A histidine in a loop just beyond a helix was the most distinctive residue of this site on a core-binding (CB) domain-containing protein from Sulfurimonas. Around it lay aspartates and helical surfaces mixing hydrophobic and charged side chains. The binder was a 116-residue nanobody, numbered sequentially rather than by an antibody scheme.

Target sequence: MKINDKQNELRIWIDKIGLKQKHFAELYAMDLYHDPSEDDIRIFYEKFKGHMKRNTTKIAVIERYLNFLFTLDEFKDAGYVKPKFYFNNKLSKSFIQKMSDITQDN

Starting nanobody: QVQLVESGGGLVQPGGRLRLSCAASGFIYSIGPAQWYRQSPGTERELVAAIRKLGDATDYGDSVKGRFTISRDNAKTTVYLEMNSLKPEDTATYYCSARKGLTKYWGRGTQVTVSS

Modelled complex:
């Protein structure tokens, strides 16, 4: 699957569950960081926008966003069920964690 | 109404072990990202451990890394802190926090006392 297809899938899902992309990014930032400041959230939202724009974004980054989306109350309230192919966390788990760590600066 | 209740605190000797639990109610599906904090008298509240909603990543304060383990059971809406090799410096009130959406909720705390 091409990266653009994954980025479009995430855009469609965010819209289907009634969120704006900024609100989704805020929810993700709250999960990614303990007790983020308003500036931390703003900086993360710029990173999120970059991940959604660039053709060089790794598919695993978008898959991690999708896996988080499928845990949201908004997703479950809409009556959706997580697709089975998105349970493949075994592949690229360490890679996904390394990408997240790079952006968070461990 | 969202409520977090900590349990499992108490008095323990240095080198001892405790397991803290944070039971959540008022959540429909599962609690969001969760943390344990601690505070001693005259000090600021400090982060002890954090866990993401999926449970796929954790983070720890430097002073507890390697000794404490945070975990979660989303089916029971409960967060845990396994505390090993306890030191007198770990004496504090321990607080659970968790998010529902963007809102952060706090428990009332449980006391942990490590003394010989």
């Amino acid at each position: 699957m091409k990266i653009n297809d994954k980025q479009n899938e995430l855009r469609i899902w965010i819209d289907k569950i009634g969120l704006k992309q900024k609100h989704f990014a805020e929810l993700y930032a709250m999960d990614l960081y303990h007790d983020p400041s308003e500036d931390d959230i703003r900086i993360f939202y710029e990173k999120f926008k970059g991940h959604m724009k660039r053709n060089t974004t790794k598919i695993a980054v978008i898959e991690r966003y999708l896996n988080f989306l499928f845990t949201l109350d908004e997703f479950k309230d809409a009556g959706y069920v997580k697709p089975k192919f998105y349970f493949n966390n075994k592949l690229s788990k360490s890679f996904i964690q390394k990408m997240s760590d790079i952006t968070q600066d461990n | 109404q969202v409520q977090l209740v900590e349990s499992g605190g108490g008095l323990v000797q240095p080198g001892g072990r405790l397991r803290l639990s944070c039971a959540a109610s008022g959540f429909i599906y599962s609690i969001g990202p969760a943390q344990w904090y601690r505070q001693s008298p005259g000090t600021e509240r400090e982060l002890v451990a954090a866990i993401r909603k999926l449970g796929d990543a954790t983070d720890y304060g430097d002073s507890v890394k390697g000794r404490f383990t945070i975990s979660r059971d989303n089916a029971k809406t409960t967060v845990y802190l396994e505390m090993n090799s306890l030191k007198p410096e770990d004496t504090a009130t321990y607080y659970c926090s968790a998010r529902k959406g963007l809102t952060k909720y706090w428990g009332r705390g449980t006391q942990v006392t490590v003394s010989s």

Nothing was measured in a lab: every structure was computed, and every effect was judged from those predictions. Each round mutated the template, meaning the best design so far, which stayed in place unless a variant beat it. Mutations always refer to the binder.

## Round 1: S30I/L54E/K104G

Binder S30 had no stable contact, L54 in CDR2 rested on target N67 and T71, and K104 in CDR3 formed a salt bridge with target D35. Given these mutations, the model expected greatly diminished binding. The variant could not be placed reliably. Losing the salt bridge and putting a charge in a packing position were both plausible costs.

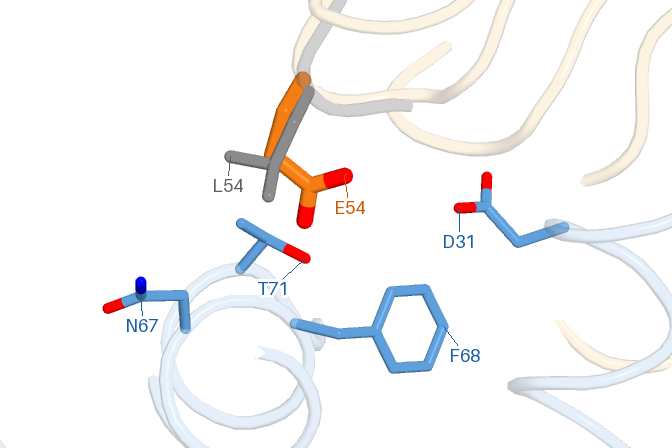
L54E laid onto the earlier pose near target D31, N67, F68 and T71, with the old side chain gray, the new one orange and target residues blue. These views use one predicted model apiece and draw its polar contacts as dashes; only those that persist from model to model count as bonds in the text.

## Round 2: R52H/L54T

Binder R52 lay against target D31 and L32, close to the like charge of target R64, while L54 touched target N67 and T71. Computed against the template, the outcome was strongly negative for binding. No trustworthy pose emerged. Both replacements may have offered too little surface for packing.

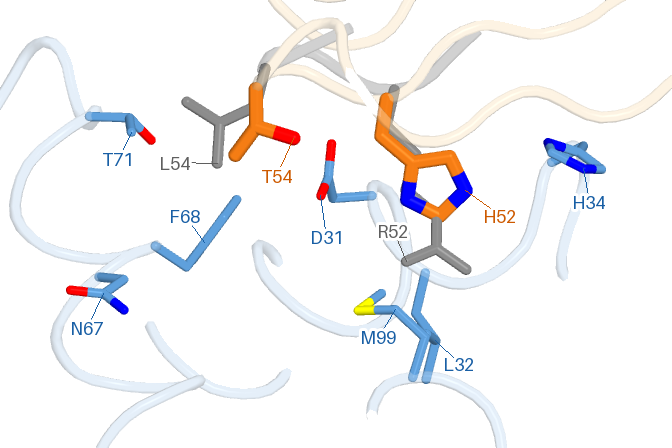
R52H/L54T near target D31, L32, H34, N67, F68 and T71.

## Round 3: L54F/R99W/L102Y

Besides L54, this round changed two CDR3 residues: R99, which touched target M30, and L102, which nestled among target H23, E26, L27 and M30. With the three aromatics, the binder appeared in the model to bind far less tightly. Its position was uncertain, so crowding by the rings was only a possible explanation.

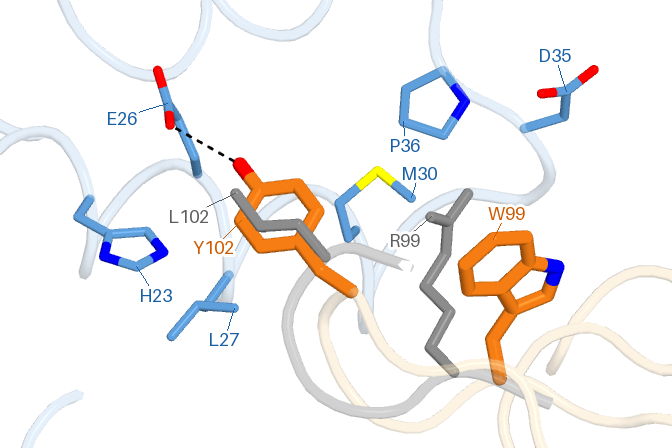
L102Y and R99W near target H23, E26, L27, M30, D35 and P36.

## Round 4: Y29N/G101R

Binder Y29 in CDR1 lay across target D73 and K76 and hydrogen-bonded to D77; G101 grazed target L27. Where these mutations were made, predicted affinity slipped, and no dependable pose remained. Asparagine may have lacked tyrosine's reach, or arginine may not have fitted the glycine's place.

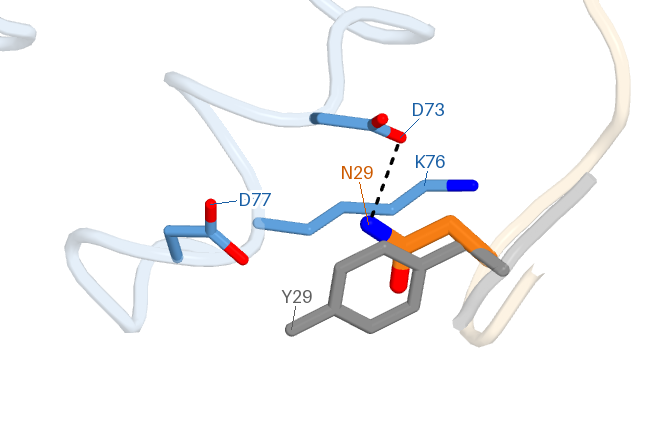
Y29N near target D73, K76 and D77.

## Round 5: R52K/R99F/L102Q

Binder R52 met target D31 and L32, while R99 and L102 shared target M30. With these mutations, modelled binding weakened sharply, and the complex was too uncertain to interpret. Keeping a positive charge at 52 did not protect this combination, in which a polar glutamine also replaced the leucine on a partly hydrophobic patch.

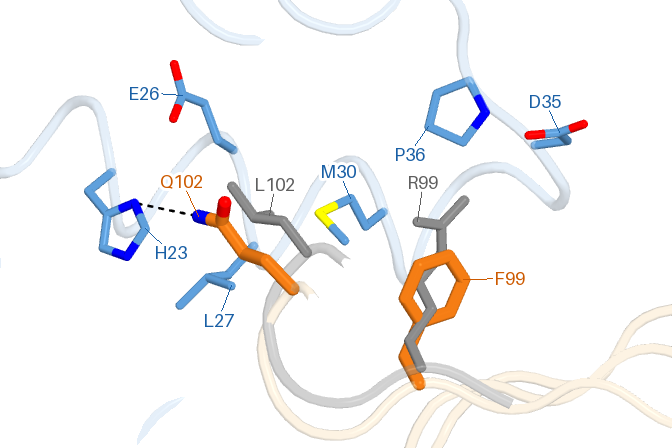
L102Q and R99F near target H23, E26, L27, M30, D35 and P36.

## Round 6: K53Y/D59S/L102W

Binder K53 hydrogen-bonded through its backbone to target D31, and both touched target T71 and bonded to its backbone. D59 brushed target H34, and L102 covered the patch around target L27. Given these mutations, the model expected much weaker binding and found no convincing placement. Tryptophan may have been too large at 102, though the other changes could also have been responsible.

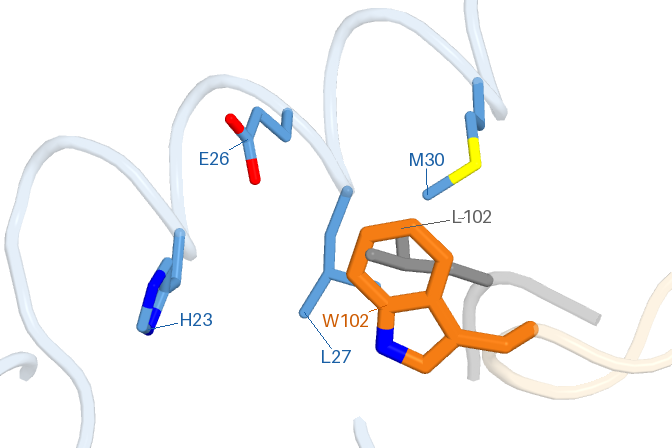
L102W near target H23, E26, L27 and M30.

## Round 7: L54I

Binder L54 leaned on target N67 and T71. Computed against the template, this single mutation was positive for binding, and the variant became the new template. I54 contacted target Y28 and F68 and made a backbone hydrogen bond to target D31, while binder K53 gained a salt bridge with target D73. The differently branched side chain probably let CDR2 settle against the aromatic rings, burying hydrophobic surface.

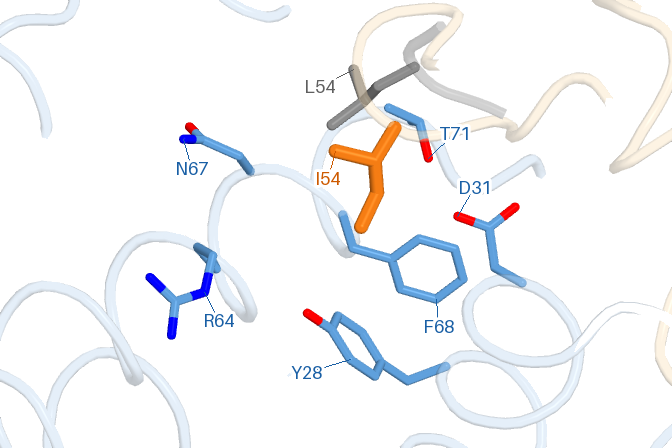
L54I near target Y28, D31, R64, N67, F68 and T71.

## Round 8: K53R/R99W

Binder K53 now engaged target D31, T71 and D73, and R99 still touched target M30. With this pair, the binder was predicted to bind less tightly. There was no reliable pose to explain the loss or to show which mutation caused it.

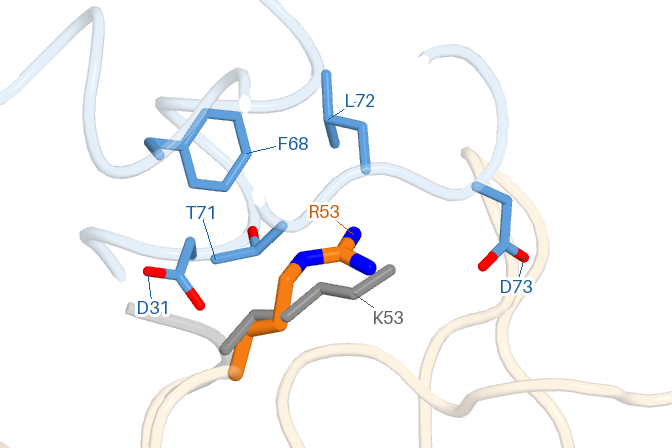
K53R near target D31, F68, T71, L72 and D73.

## Round 9: A50Y/D59Q

Binder A50 and D59 both touched target H34, D59 with a hydrogen bond. Where the two were replaced, computed affinity fell. Y50 reached target Y33 and H34 and bonded to the backbone of D31. Binder Y37 gained a hydrogen bond to target H34, and R52 a salt bridge with target D31, but Q59 had no lasting contact. The additions perhaps failed to repay the lost aspartate bond, or the larger ring disturbed the fit.

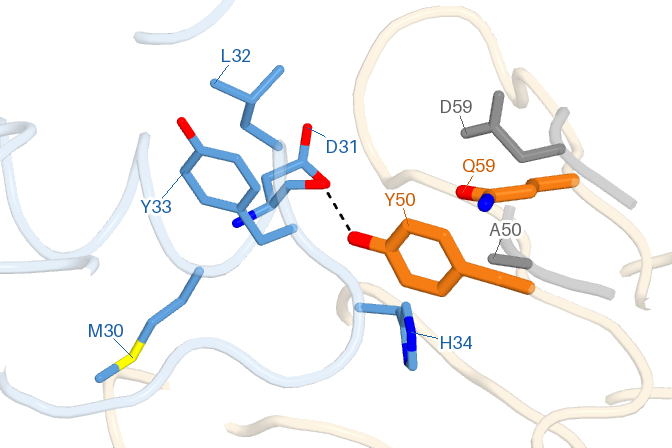
A50Y/D59Q near target M30, D31, L32, Y33 and H34.

## Round 10: Y29F/S30A

Binder Y29 covered target D73, K76 and D77 and hydrogen-bonded to D77; S30 skimmed target D73 and K76. With these mutations, predicted binding weakened greatly, leaving no credible pose. Each removed just a hydroxyl. Tyrosine's bond to D77 was the likelier loss, although the round did not separate the two.

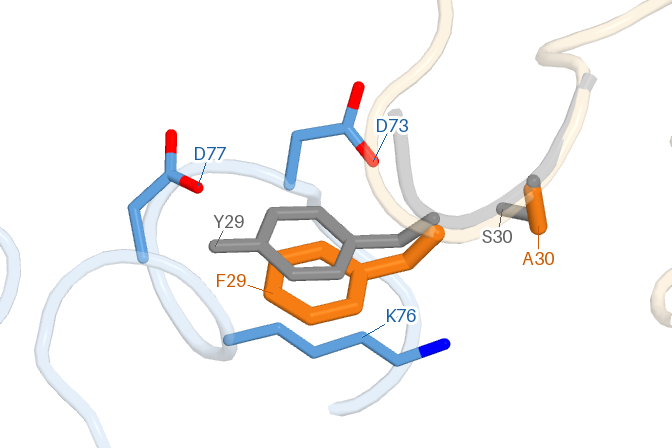
Y29F/S30A near target D73, K76 and D77.

## Round 11: K53Q/I54A/R99W

Binder K53 held target D31, T71 and D73, I54 sat against target Y28 and F68, and R99 met target M30. Given these mutations, the model expected diminished binding. Q53 kept the hydrogen bonds but not the salt bridge, W99 stayed on M30, and A54 only grazed T71. Binder Q35 gained a bond to the backbone of target H34, and K100 paired with target D73. The lost aromatic packing at 54 seemed the likeliest cost.

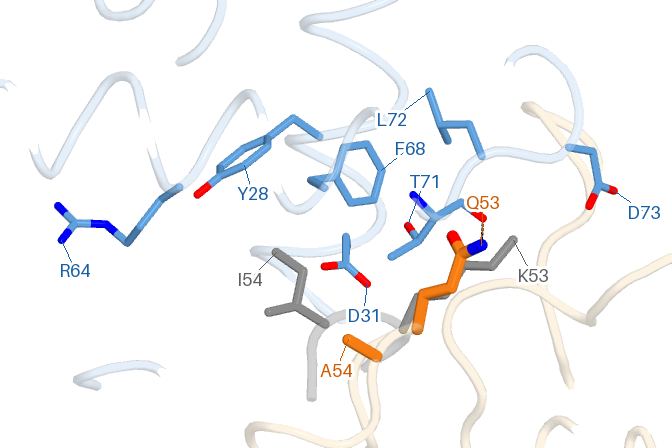
K53Q and I54A near target Y28, D31, R64, F68, T71, L72 and D73.

## Round 12: G101V/L102V

Binder G101 lightly touched target L27, and L102 contacted target H23, E26, L27 and M30. Computed against the template, the two valines were strongly negative for binding, and the binder could not be positioned with confidence. Valine may have been too short at 102, or too restrictive for the backbone at 101.

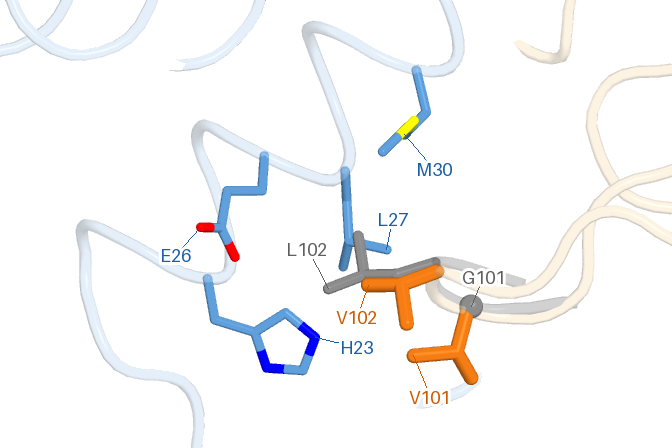
L102V and G101V laid onto the earlier pose near target H23, E26, L27 and M30.

## Round 13: Y29R/S30I/I54V

Binder Y29 spanned target D73, K76 and D77, with S30 at the edge of that patch, and I54 touched target Y28 and F68. With these mutations, the modelled binder appeared to bind less tightly. R29 formed a salt bridge with D77 and, like I30, touched K76, but it lost D73. V54 kept only F68. The new charge pair apparently did not make up for thinner packing.

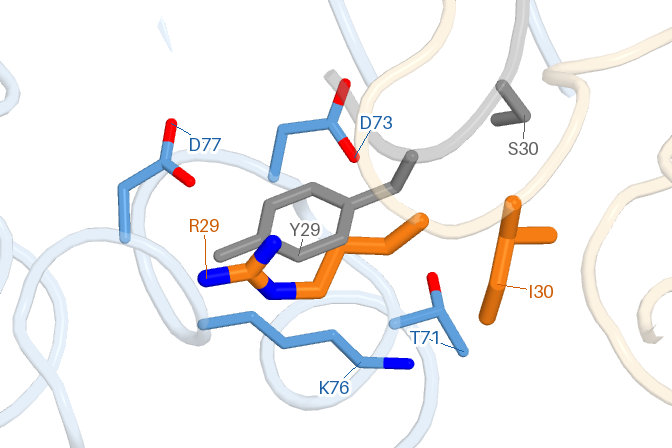
Y29R and S30I near target T71, D73, K76 and D77.

## Round 14: Q35L/K53L/I54E

Binder Q35 touched target H34, K53 engaged target D31, T71 and D73, and I54 lay on target Y28 and F68. Where these mutations were made, predicted affinity dropped steeply, with no believable pose. As in round 1, glutamate at 54 was a suspect, since it would bring a charge close to hydrophobic rings and the acidic target D31.

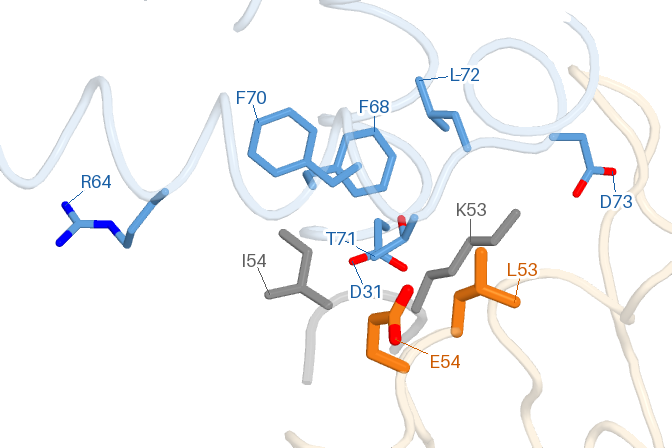
K53L and I54E laid onto the earlier pose near target D31, R64, F68, T71 and D73.

## Round 15: K53V/D59E

Binder K53 carried the salt bridge to target D73, and D59 hydrogen-bonded to target H34. With this pair, computed binding held about steady, and the template was retained. V53 kept the backbone bond to target D31 and packed against D31, F68 and T71, while E59 preserved the bond to H34. The salt bridge thus seemed dispensable, perhaps because packing replaced it.

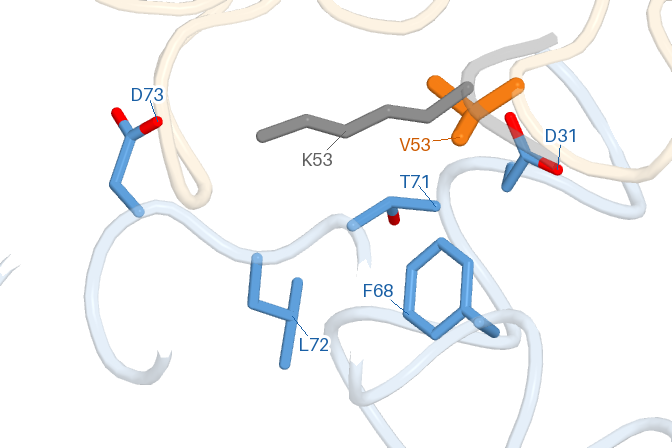
K53V near target D31, F68, T71, L72 and D73.

## Round 16: P33S/K53Q/G55D

Binder P33 rested on target D31, K53 engaged target D31, T71 and D73, and G55 had no stable contact. Given these mutations, the model expected improved binding, and all three entered the template.

Q53 gave up the salt bridge but kept the other bonds, touched target F68 and added a hydrogen bond to target T71. S33 only brushed D31, and D55 made no lasting contact. Binder I54 reached target R64, R52 came near that like charge, and L102 left target M30. Glutamine's neutral amide plausibly suited the threonine, but its contribution was not isolated.

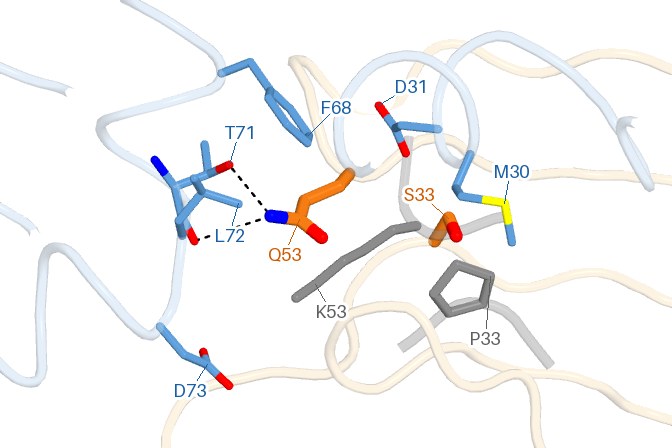
K53Q and P33S near target M30, D31, F68, T71, L72 and D73.

## Round 17: Q53R/R99W

Binder Q53 contacted target D31, F68 and T71, and R99 touched target M30. Computed against the template, the outcome was about flat for binding, so neither mutation was kept. R53 restored the D73 salt bridge but lost a hydrogen bond to T71. W99 stayed on M30 and bonded to the backbone of target H34, while binder S33 bonded to target D31 and L102 regained M30. Gains and losses may have cancelled. The same two residues had fared worse in round 8, suggesting that their surroundings mattered.

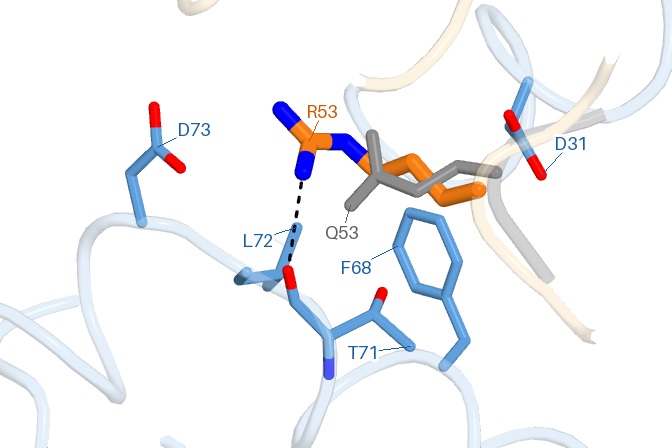
Q53R near target D31, F68, T71, L72 and D73.

## Round 18: I54L/R99W

Binder I54 touched target R64, N67 and F68 and bonded through its backbone to D31; R99 lay on target M30. With this pair, the binder was predicted to bind more tightly, and both mutations joined the template.

L54, the starting residue, kept isoleucine's contacts. W99 covered target M30 and H34 and bonded to the H34 backbone, while binder S33 again bonded to target D31 and L102 returned to M30. Tryptophan's broad ring and hydrogen-bond donor could explain the gain, but it was never tested alone and had also appeared in poorer variants.

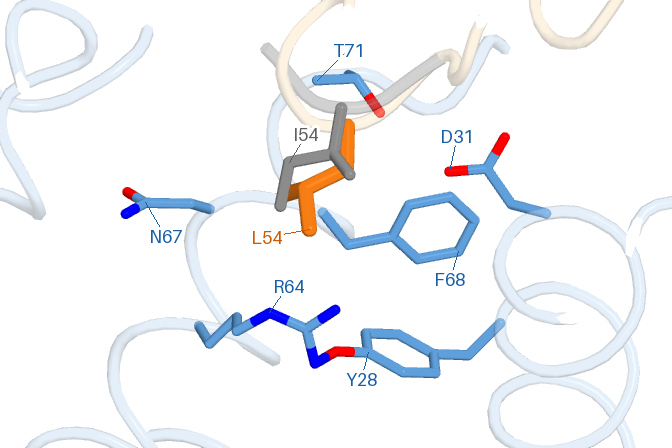
I54L near target Y28, D31, R64, N67, F68 and T71.

## Round 19: I28T/A57S

Neither binder I28 in CDR1 nor A57 in CDR2 had a stable target contact. Where both were made polar, predicted affinity climbed, and the variant became the template. T28 and S57 also stayed clear of steady contact, but binder R52 gained a hydrogen bond to the backbone of target D31 and packing against H34. The effect was presumably indirect, and the contacts did not reveal how it arose.

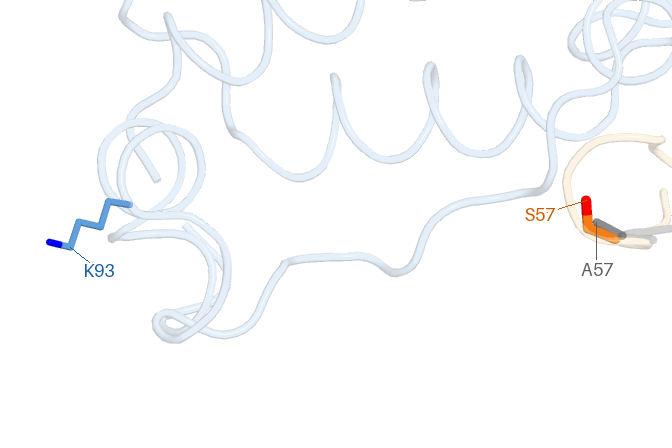
A57S shown with target K93.

## What the predictions favored

The best design carried I28T/P33S/K53Q/G55D/A57S/R99W, with leucine back at 54. Its modelled interface was confident, and its predicted binding was far better than that of the start.

Final nanobody: QVQLVESGGGLVQPGGRLRLSCAASGFTYSIGSAQWYRQSPGTERELVAAIRQLDDSTDYGDSVKGRFTISRDNAKTTVYLEMNSLKPEDTATYYCSAWKGLTKYWGRGTQVTVSS

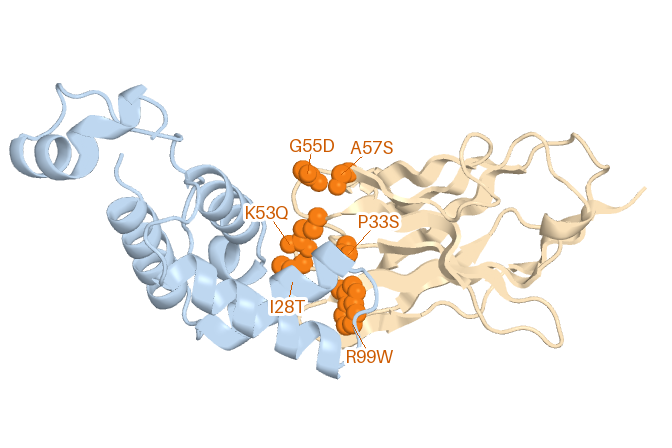
The final complex, with the target pale blue, the binder pale orange and side chains that differ from the start as orange spheres.

The predictions favored a binder that surrounded the target stretch from M30 to D35. Target D31 took hydrogen bonds from binder S33, R52 and the backbones of 53 and 54. Target H34 was met by a small A50, R52, W99 and an acid at 59, while binder K104 paired with target D35.

On the helices, the model favored leucine or isoleucine at binder 54 against target Y28 and F68, with the better choice apparently depending on context. Position 53 tolerated several side chains, and the best design used glutamine to bond with target T71. Binder Y29 supplied a ring and hydroxyl for target D73, K76 and D77, and L102 fitted among target H23, E26, L27 and M30.

The predictions argued against small, polar or aromatic residues at 54, and against replacing Y29, R52, G101 or L102, although that evidence all came from combined mutations. Extra salt bridges did not reliably help, and a side chain that disappointed in one combination could still be favored in another.